Shaping a nanobody to the strands and helix of a Clostridium DUF3006 protein

The surface covered by the binder had two parts. One was a set of strands and loops bearing the target's V5, D7, R8, E17 and V40, a mix of charged and nonpolar side chains. The other was a helical stretch running from R59 through L62, I63, L66 and I67 to the loop residues L70 and W71. The target was a DUF3006 domain-containing protein from Clostridium, possibly just one domain of it, and the binder was a 122-residue nanobody.

Target sequence: MMQGVIDRIEENYAVIELEKGTMINLNLSIIPPEAREGDVIIIDENNNITIDKVETENRKKLIEELIKDLWEE

Starting nanobody: QVQLQESGGGSVQAGGSLTLSCAASGYISSLGVIGWFRQAPGKENEGVAAISRGGEVITYADSVKGRFTISRDNAKDTVYLRMNSLKPEDTAIYYCASRYRPFRSSTVTNYWGQGTQVTVSS

Backbone model:
């Protein structure tokens, strides 16, 4: 069981960022149709994909922190 | 790995407009941000505008709100800064910068461009 974030969605596949920036491609047929770029997903041992809404919100907060850190005086 | 290249700088009269471009080569995560900074002679480096890669978070310095617009081109990894109603105090070297924290990492990675000169004369 592992987690990743949807980096982008292409016509037939999604690019997923795993830990430490490792990138994989997943066929869109196995990704929930409501999934969006920036969503955190869980990939189980059988390759079932679910959206982790709590971690997705946490990632949005981290983006906000990156902007504050970039703005830091 | 990531390289940032600014372009679009130059000289204009006060009240004029310029558009800066920041082209990125290499990987930029959907969790990363790209921003513009500037450094005027004798002043500290200051943030101007920033945008998340997905476009969902946009921030401007108070001094440029209403005059500058940051945007991105989805077809290219390029971020733009449209600068309108330019003032002499906008004169500076403008730097593109990117900040990124990999998924499940405590490490933040920063990338900076070489800078492009913007000069606004009265």

All structures and binding changes here were computed, and none was observed in an experiment. Numbering is sequential along each chain, with no antibody scheme, and every mutation was in the nanobody. Each mutant was compared with the parent sequence, meaning the best design up to that point.

1. S to R at position 29, V to L at position 57 and R to Y at position 99 together ranked better and became the parent sequence. The start could not be placed reliably on the target. Now R29 in CDR1 formed a salt bridge with the target's E17, L57 in CDR2 lay against its I63, E64 and I67, and Y99 in CDR3 met its L66 and L70. Matching charge to charge and nonpolar to nonpolar plausibly settled the pose.

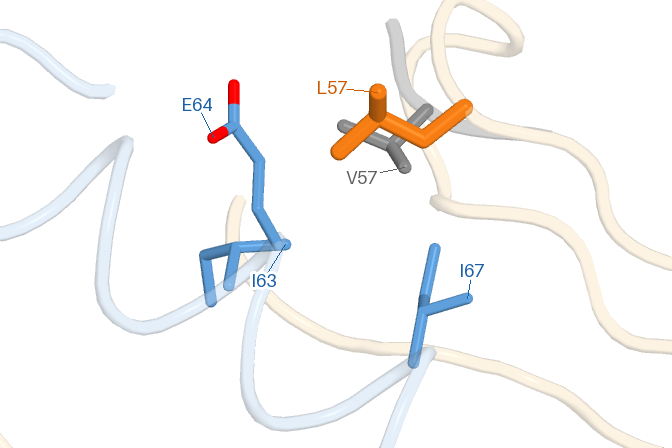
V to L at position 57 beside the target's I63, E64 and I67, with the old side chain gray, the new one orange and target residues blue. Only one of the repeated predictions is pictured each time, with dashes for its possible hydrogen bonds; only those that persist from model to model count as bonds in the text.

2. S to N at position 30, L to S at position 31 and R to Y at position 53 were expected to enhance affinity, and were kept. N30 still hydrogen-bonded to the target's I6 backbone and added packing on V5. S31 traded leucine's packing for a hydrogen bond to the target's R59, while Y53 in CDR2 bonded to its D7 backbone and E37. These polar contacts may have offset the loss of R29's bridge to E17.

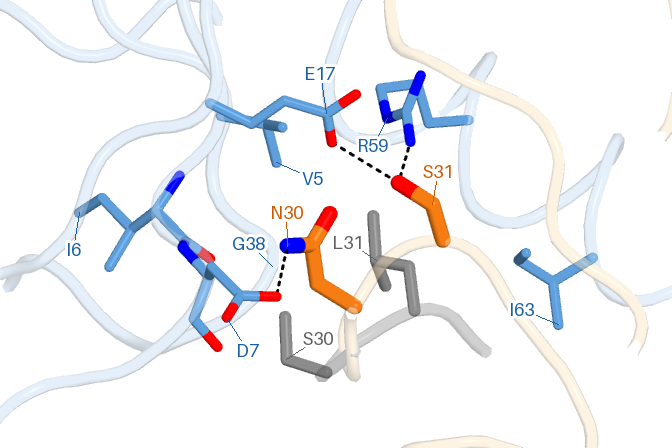
S to N at position 30 and L to S at position 31, near the target's V5, I6, D7 and R59.

3. R to H at position 29, N to R at position 30 and F to K at position 103 ranked far worse, leaving no dependable pose. In the parent, F103 of CDR3 nestled among the target's V5, L18, V40 and their neighbours. A charged lysine probably suited that site poorly, though the CDR1 mutations could also have been responsible.

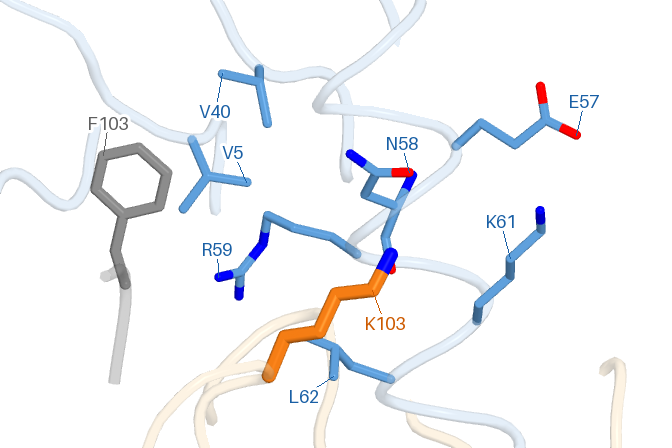
F to K at position 103, laid onto the earlier design's pose, near the target's V5, V40 and R59.

4. Y to F at position 100, P to Y at position 102, R to G at position 104 and S to P at position 106 made a mutant superior by the score, and so the next parent. These CDR3 mutations removed Y100's hydrogen bond to the target's E17 and R104's salt bridge to its E19, and none of the new residues made much contact. The contacts did not explain the gain, although R29 was again paired with E17.

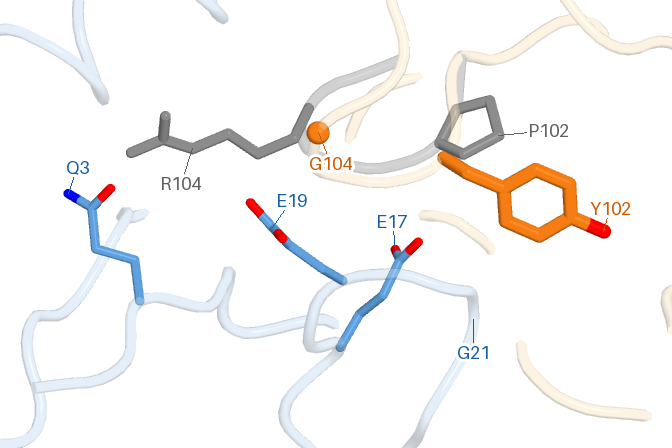
R to G at position 104 and P to Y at position 102, with the target's Q3, E17, E19 and G21.

5. R to K at position 29, L to F at position 57, Y to N at position 99 and F to I at position 103 were predicted to bind far more weakly. The binding geometry became uncertain. Losing the rings of Y99 and F103 may have loosened the hold on helix and strands at once.

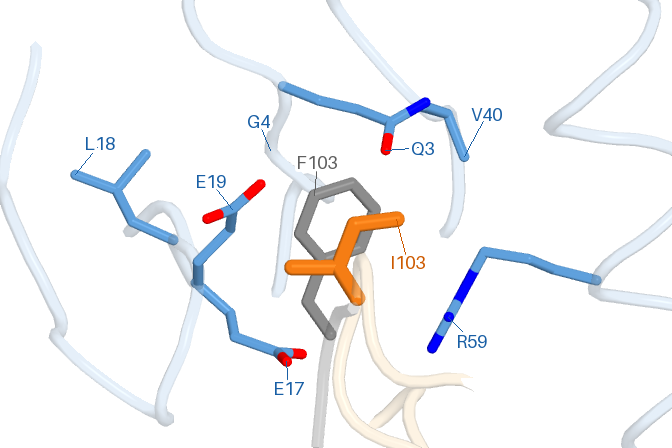
F to I at position 103, among the target's Q3, E17, L18 and V40.

6. R to K at position 29, S to T at position 31, S to A at position 52 and R to L at position 101 were expected to hurt greatly. K29 preserved the bridge to the target's E17, and L101 added contact with its I63. However, the binder's F37, A50 and L57 lost packing on the target's W71, I67 and I63, respectively, suggesting a poorer fit along the helix.

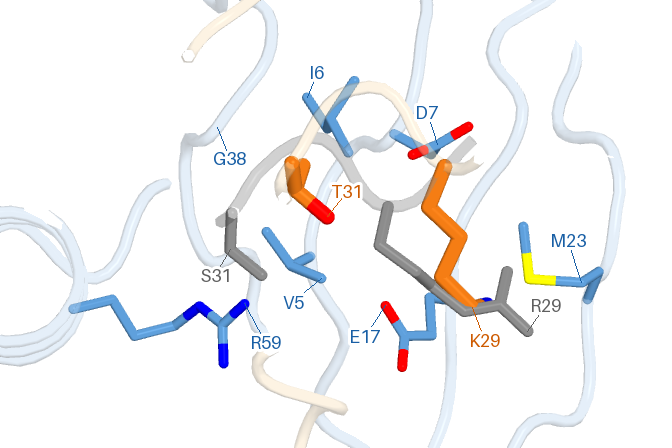
S to T at position 31 and R to K at position 29, near the target's D7, E17 and R59.

7. R to Q at position 29, L to I at position 57, Y to Q at position 99 and R to K at position 101 proved far inferior by the score, with no trustworthy placement. Glutamine could supply neither R29's charge opposite the target's E17 nor Y99's broad ring against its L66 and L70, and either loss may have mattered.

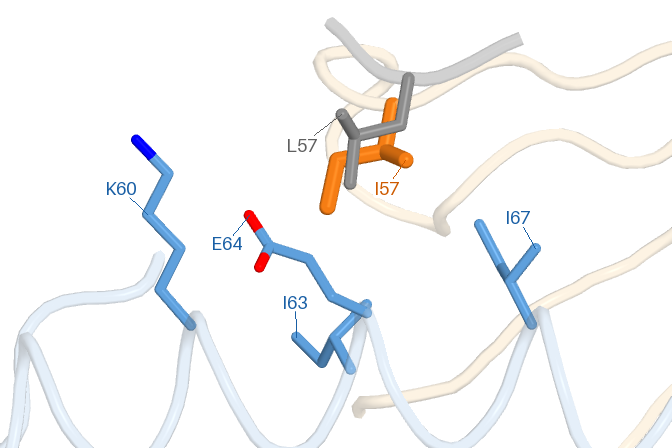
L to I at position 57, beside the target's I63, E64 and I67.

8. G to S at position 32 and T to E at position 107 were expected to help, and both were carried forward. Neither new residue touched the target consistently, so any benefit was probably indirect. Elsewhere, the binder's Y27 gained a hydrogen bond to the target's D7, and Y102 settled against its G21.

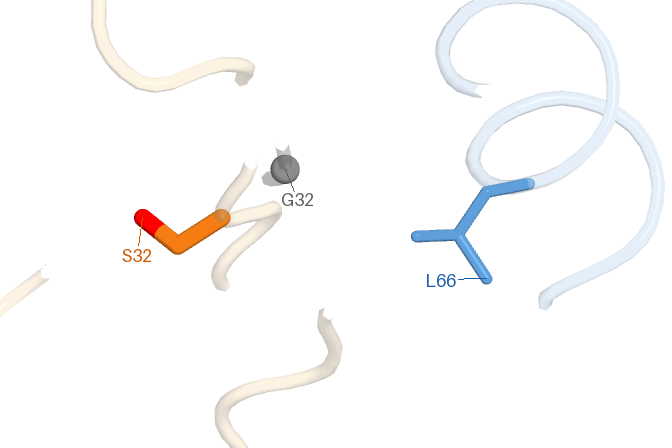
G to S at position 32, shown with the target's L66.

9. G to S at position 35, L to R at position 57, R to W at position 101 and F to R at position 103 were expected to reduce affinity sharply. No convincing pose emerged. Arginines replaced both the leucine beside the target's I67 and the phenylalanine beside its V5 and V40, and burying charge at such sites was probably costly.

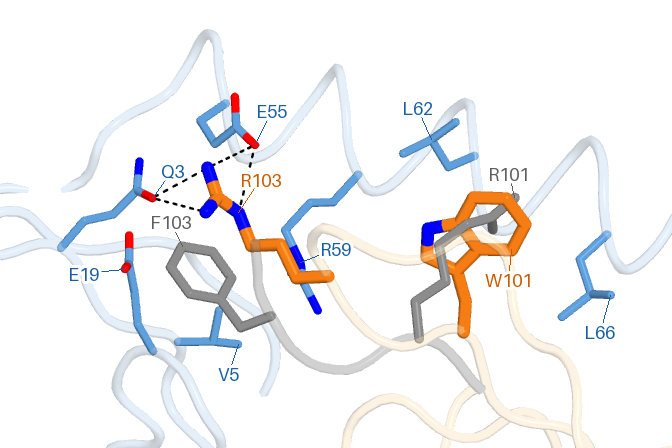
F to R at position 103 and R to W at position 101, near the target's V5, R59 and L62.

10. V to A at position 33, A to F at position 50, Y to W at position 53 and L to S at position 57 ranked much worse. The smaller A33 lost the target's L66, and S57 only grazed its E64 and I67. Bulky F50 met the target's L70 instead of I67 and W71, while W53 lost tyrosine's hydrogen bond to R8. The helical face seemed to need side chains of closely matched size.

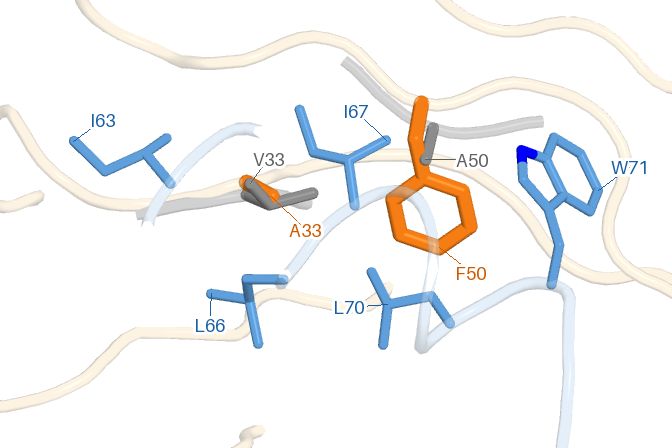
V to A at position 33 and A to F at position 50, facing the target's L66, I67, L70 and W71.

11. S to L at position 52 and Y to L at position 102 left the ranking about level, so the parent stayed. L52 reached the target's I63, whereas L102 gave up tyrosine's packing on its G21. Gain and loss may have cancelled, or both may have been minor.

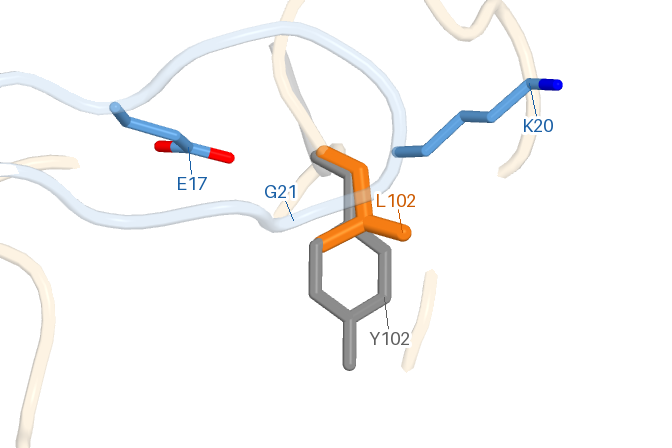
Y to L at position 102, near the target's E17, K20 and G21.

12. R to S at position 29 and L to V at position 57, both starting residues, were predicted to bind much more weakly. Short, neutral serine lost the salt bridge to the target's E17 and a hydrogen bond to its G21 backbone. Valine kept the target's I67 but no longer reached E64. Reach seemed to count, though the two effects could not be separated.

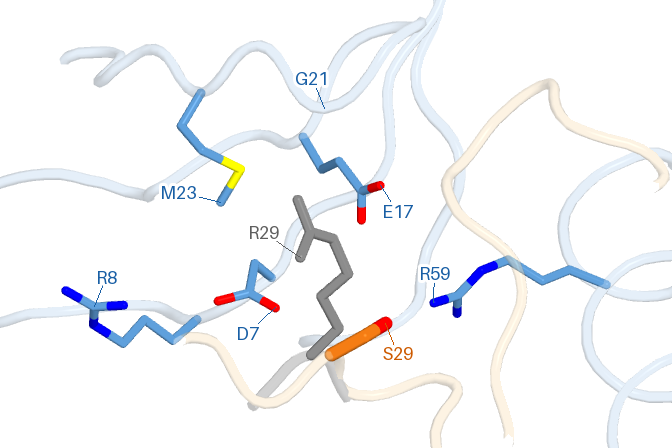
R to S at position 29, with the target's D7, E17, G21 and M23.

13. I to L at position 28, R to S at position 29, Y to N at position 102 and F to L at position 103 were far inferior by the score. The nanobody had no clear position on the target. Removing R29's charge and F103's ring together probably undermined its hold around the target's E17.

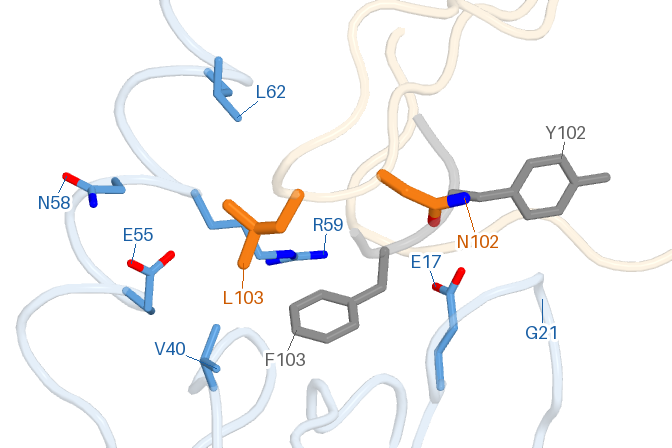
F to L at position 103 and Y to N at position 102, laid onto the earlier design's pose, with the target's E17, G21 and V40.

14. R to S at position 29 and N to S at position 30 were expected to reduce affinity greatly. The bridge to the target's E17 vanished again. S30 still touched the target's D7 but lost asparagine's hydrogen bonds to R59 and to the I6 and D7 backbone. A new bond from the binder's Y27 to E17 apparently could not compensate.

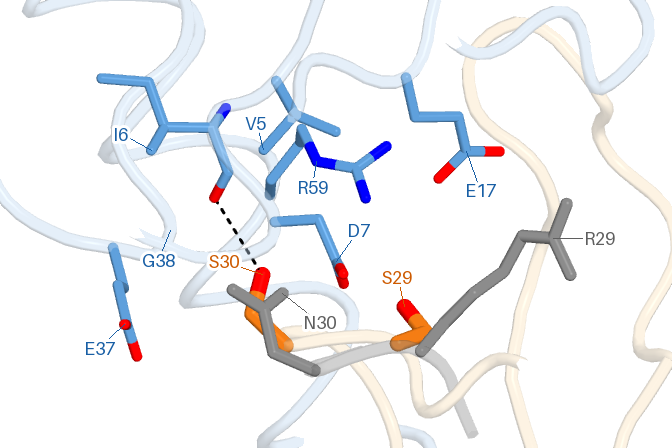
N to S at position 30 and R to S at position 29, near the target's I6, D7, E17 and R59.

15. I to T at position 51, L to F at position 57, F to L at position 100 and F to N at position 103 ranked worse. N103 made new hydrogen bonds to the target's Q3, E17 and K20 but lost packing on residues including G4 and V40. F57 added the target's I63. Those gains may have softened the loss of the ring at 103.

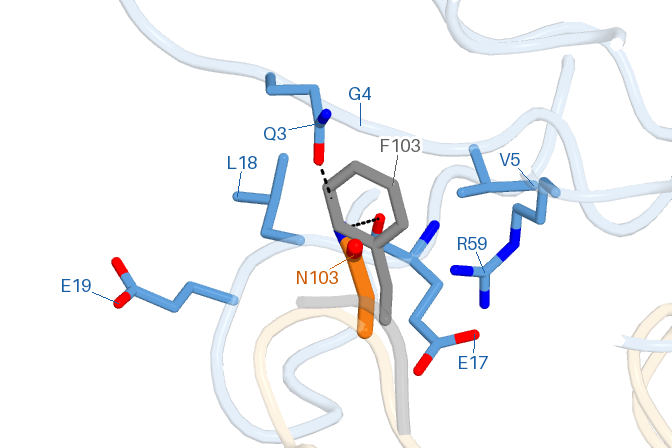
F to N at position 103, among the target's Q3, V5, E17 and L18.

16. R to L at position 29, S to D at position 31 and R to K at position 101 were expected to hurt. L29 rested on the target's E17 and M23 without a salt bridge. D31 paired with the target's R59 but also approached the like-charged E17, and K101 bonded through its backbone to R59 where arginine had bonded to L62. The charge balance near E17 probably worsened.

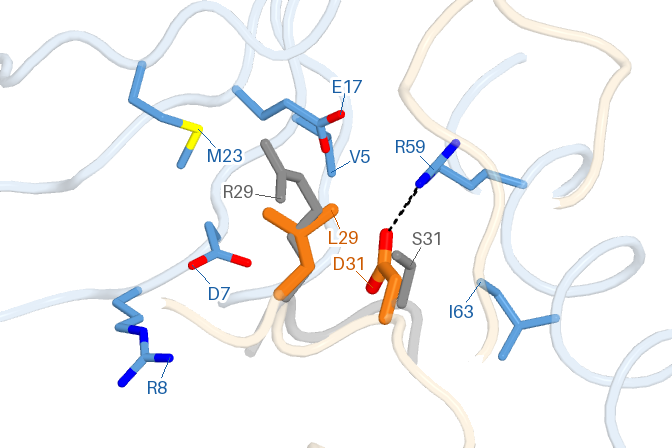
R to L at position 29 and S to D at position 31, with the target's E17, M23, R59 and I63.

17. N to K at position 30 and S to T at position 31 were predicted to bind more weakly. K30 bridged to the target's E37, but sat near its positive R8 and lost the amide's hydrogen bonds to I6, D7 and R59. T31's new packing on the target's I63 apparently did not make up for this.

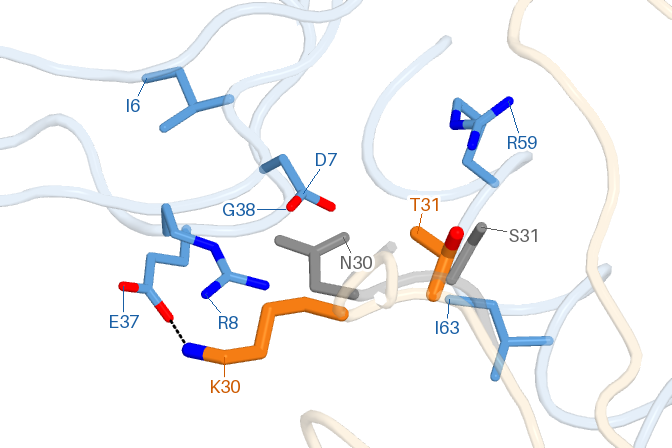
N to K at position 30 and S to T at position 31, near the target's D7, R8, E37 and I63.

18. I to L at position 28, S to N at position 31 and V to I at position 108 ranked better and were kept. L28 retained its backbone hydrogen bond to the target's R8, and I108 in CDR3 still lay on its L66. Where S31 had only brushed the helix, N31 pressed against the target's R59 and I63 without adding charge. That was a plausible source of the gain, though it was never tested alone.

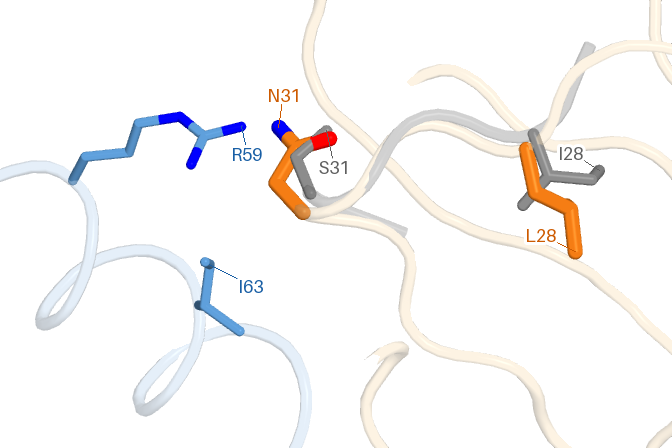
S to N at position 31 and I to L at position 28, with the target's R59 and I63.

Mutant 18 was the best design overall, ranking far better than the start and having a confidently predicted interface.

Final nanobody: QVQLQESGGGSVQAGGSLTLSCAASGYLRNNSVIGWFRQAPGKENEGVAAISYGGELITYADSVKGRFTISRDNAKDTVYLRMNSLKPEDTAIYYCASYFRYFGSPEITNYWGQGTQVTVSS

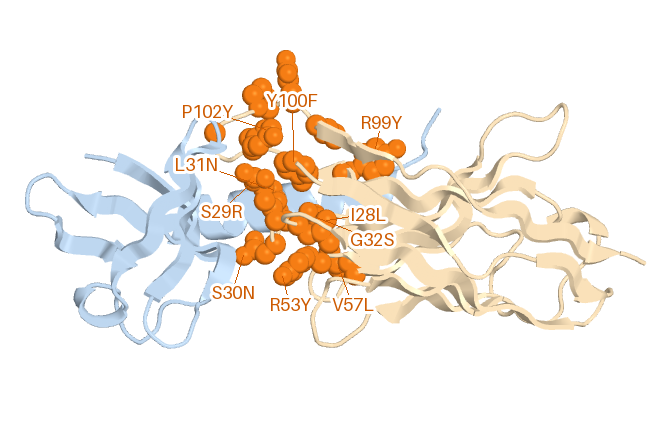
The whole final complex, with the target pale blue, the binder pale orange and side chains that differ from the start as orange spheres.

Because mutations always came in groups, preferences at single positions remained inferences. On the strands, the predictions favored arginine at binder position 29 opposite the target's E17, and a neutral amide at 30 to bond with its I6 and D7 backbone and R59. They also favored phenylalanine at 103 against the target's V5, L18 and V40, with the binder's Y27 bonding to D7 and R8.

Along the helix, the predictions favored closely fitting nonpolar surface. The binder's V33, A50, L57, T59, Y99, I108 and framework F37 covered the target's L66, I67, L70 and W71, while neutral N31 met its R59 and I63. The modelled results argued against replacing R29 or F103, putting positive charge at 30 or negative charge at 31, shrinking 33, 57 or 99, and enlarging 50.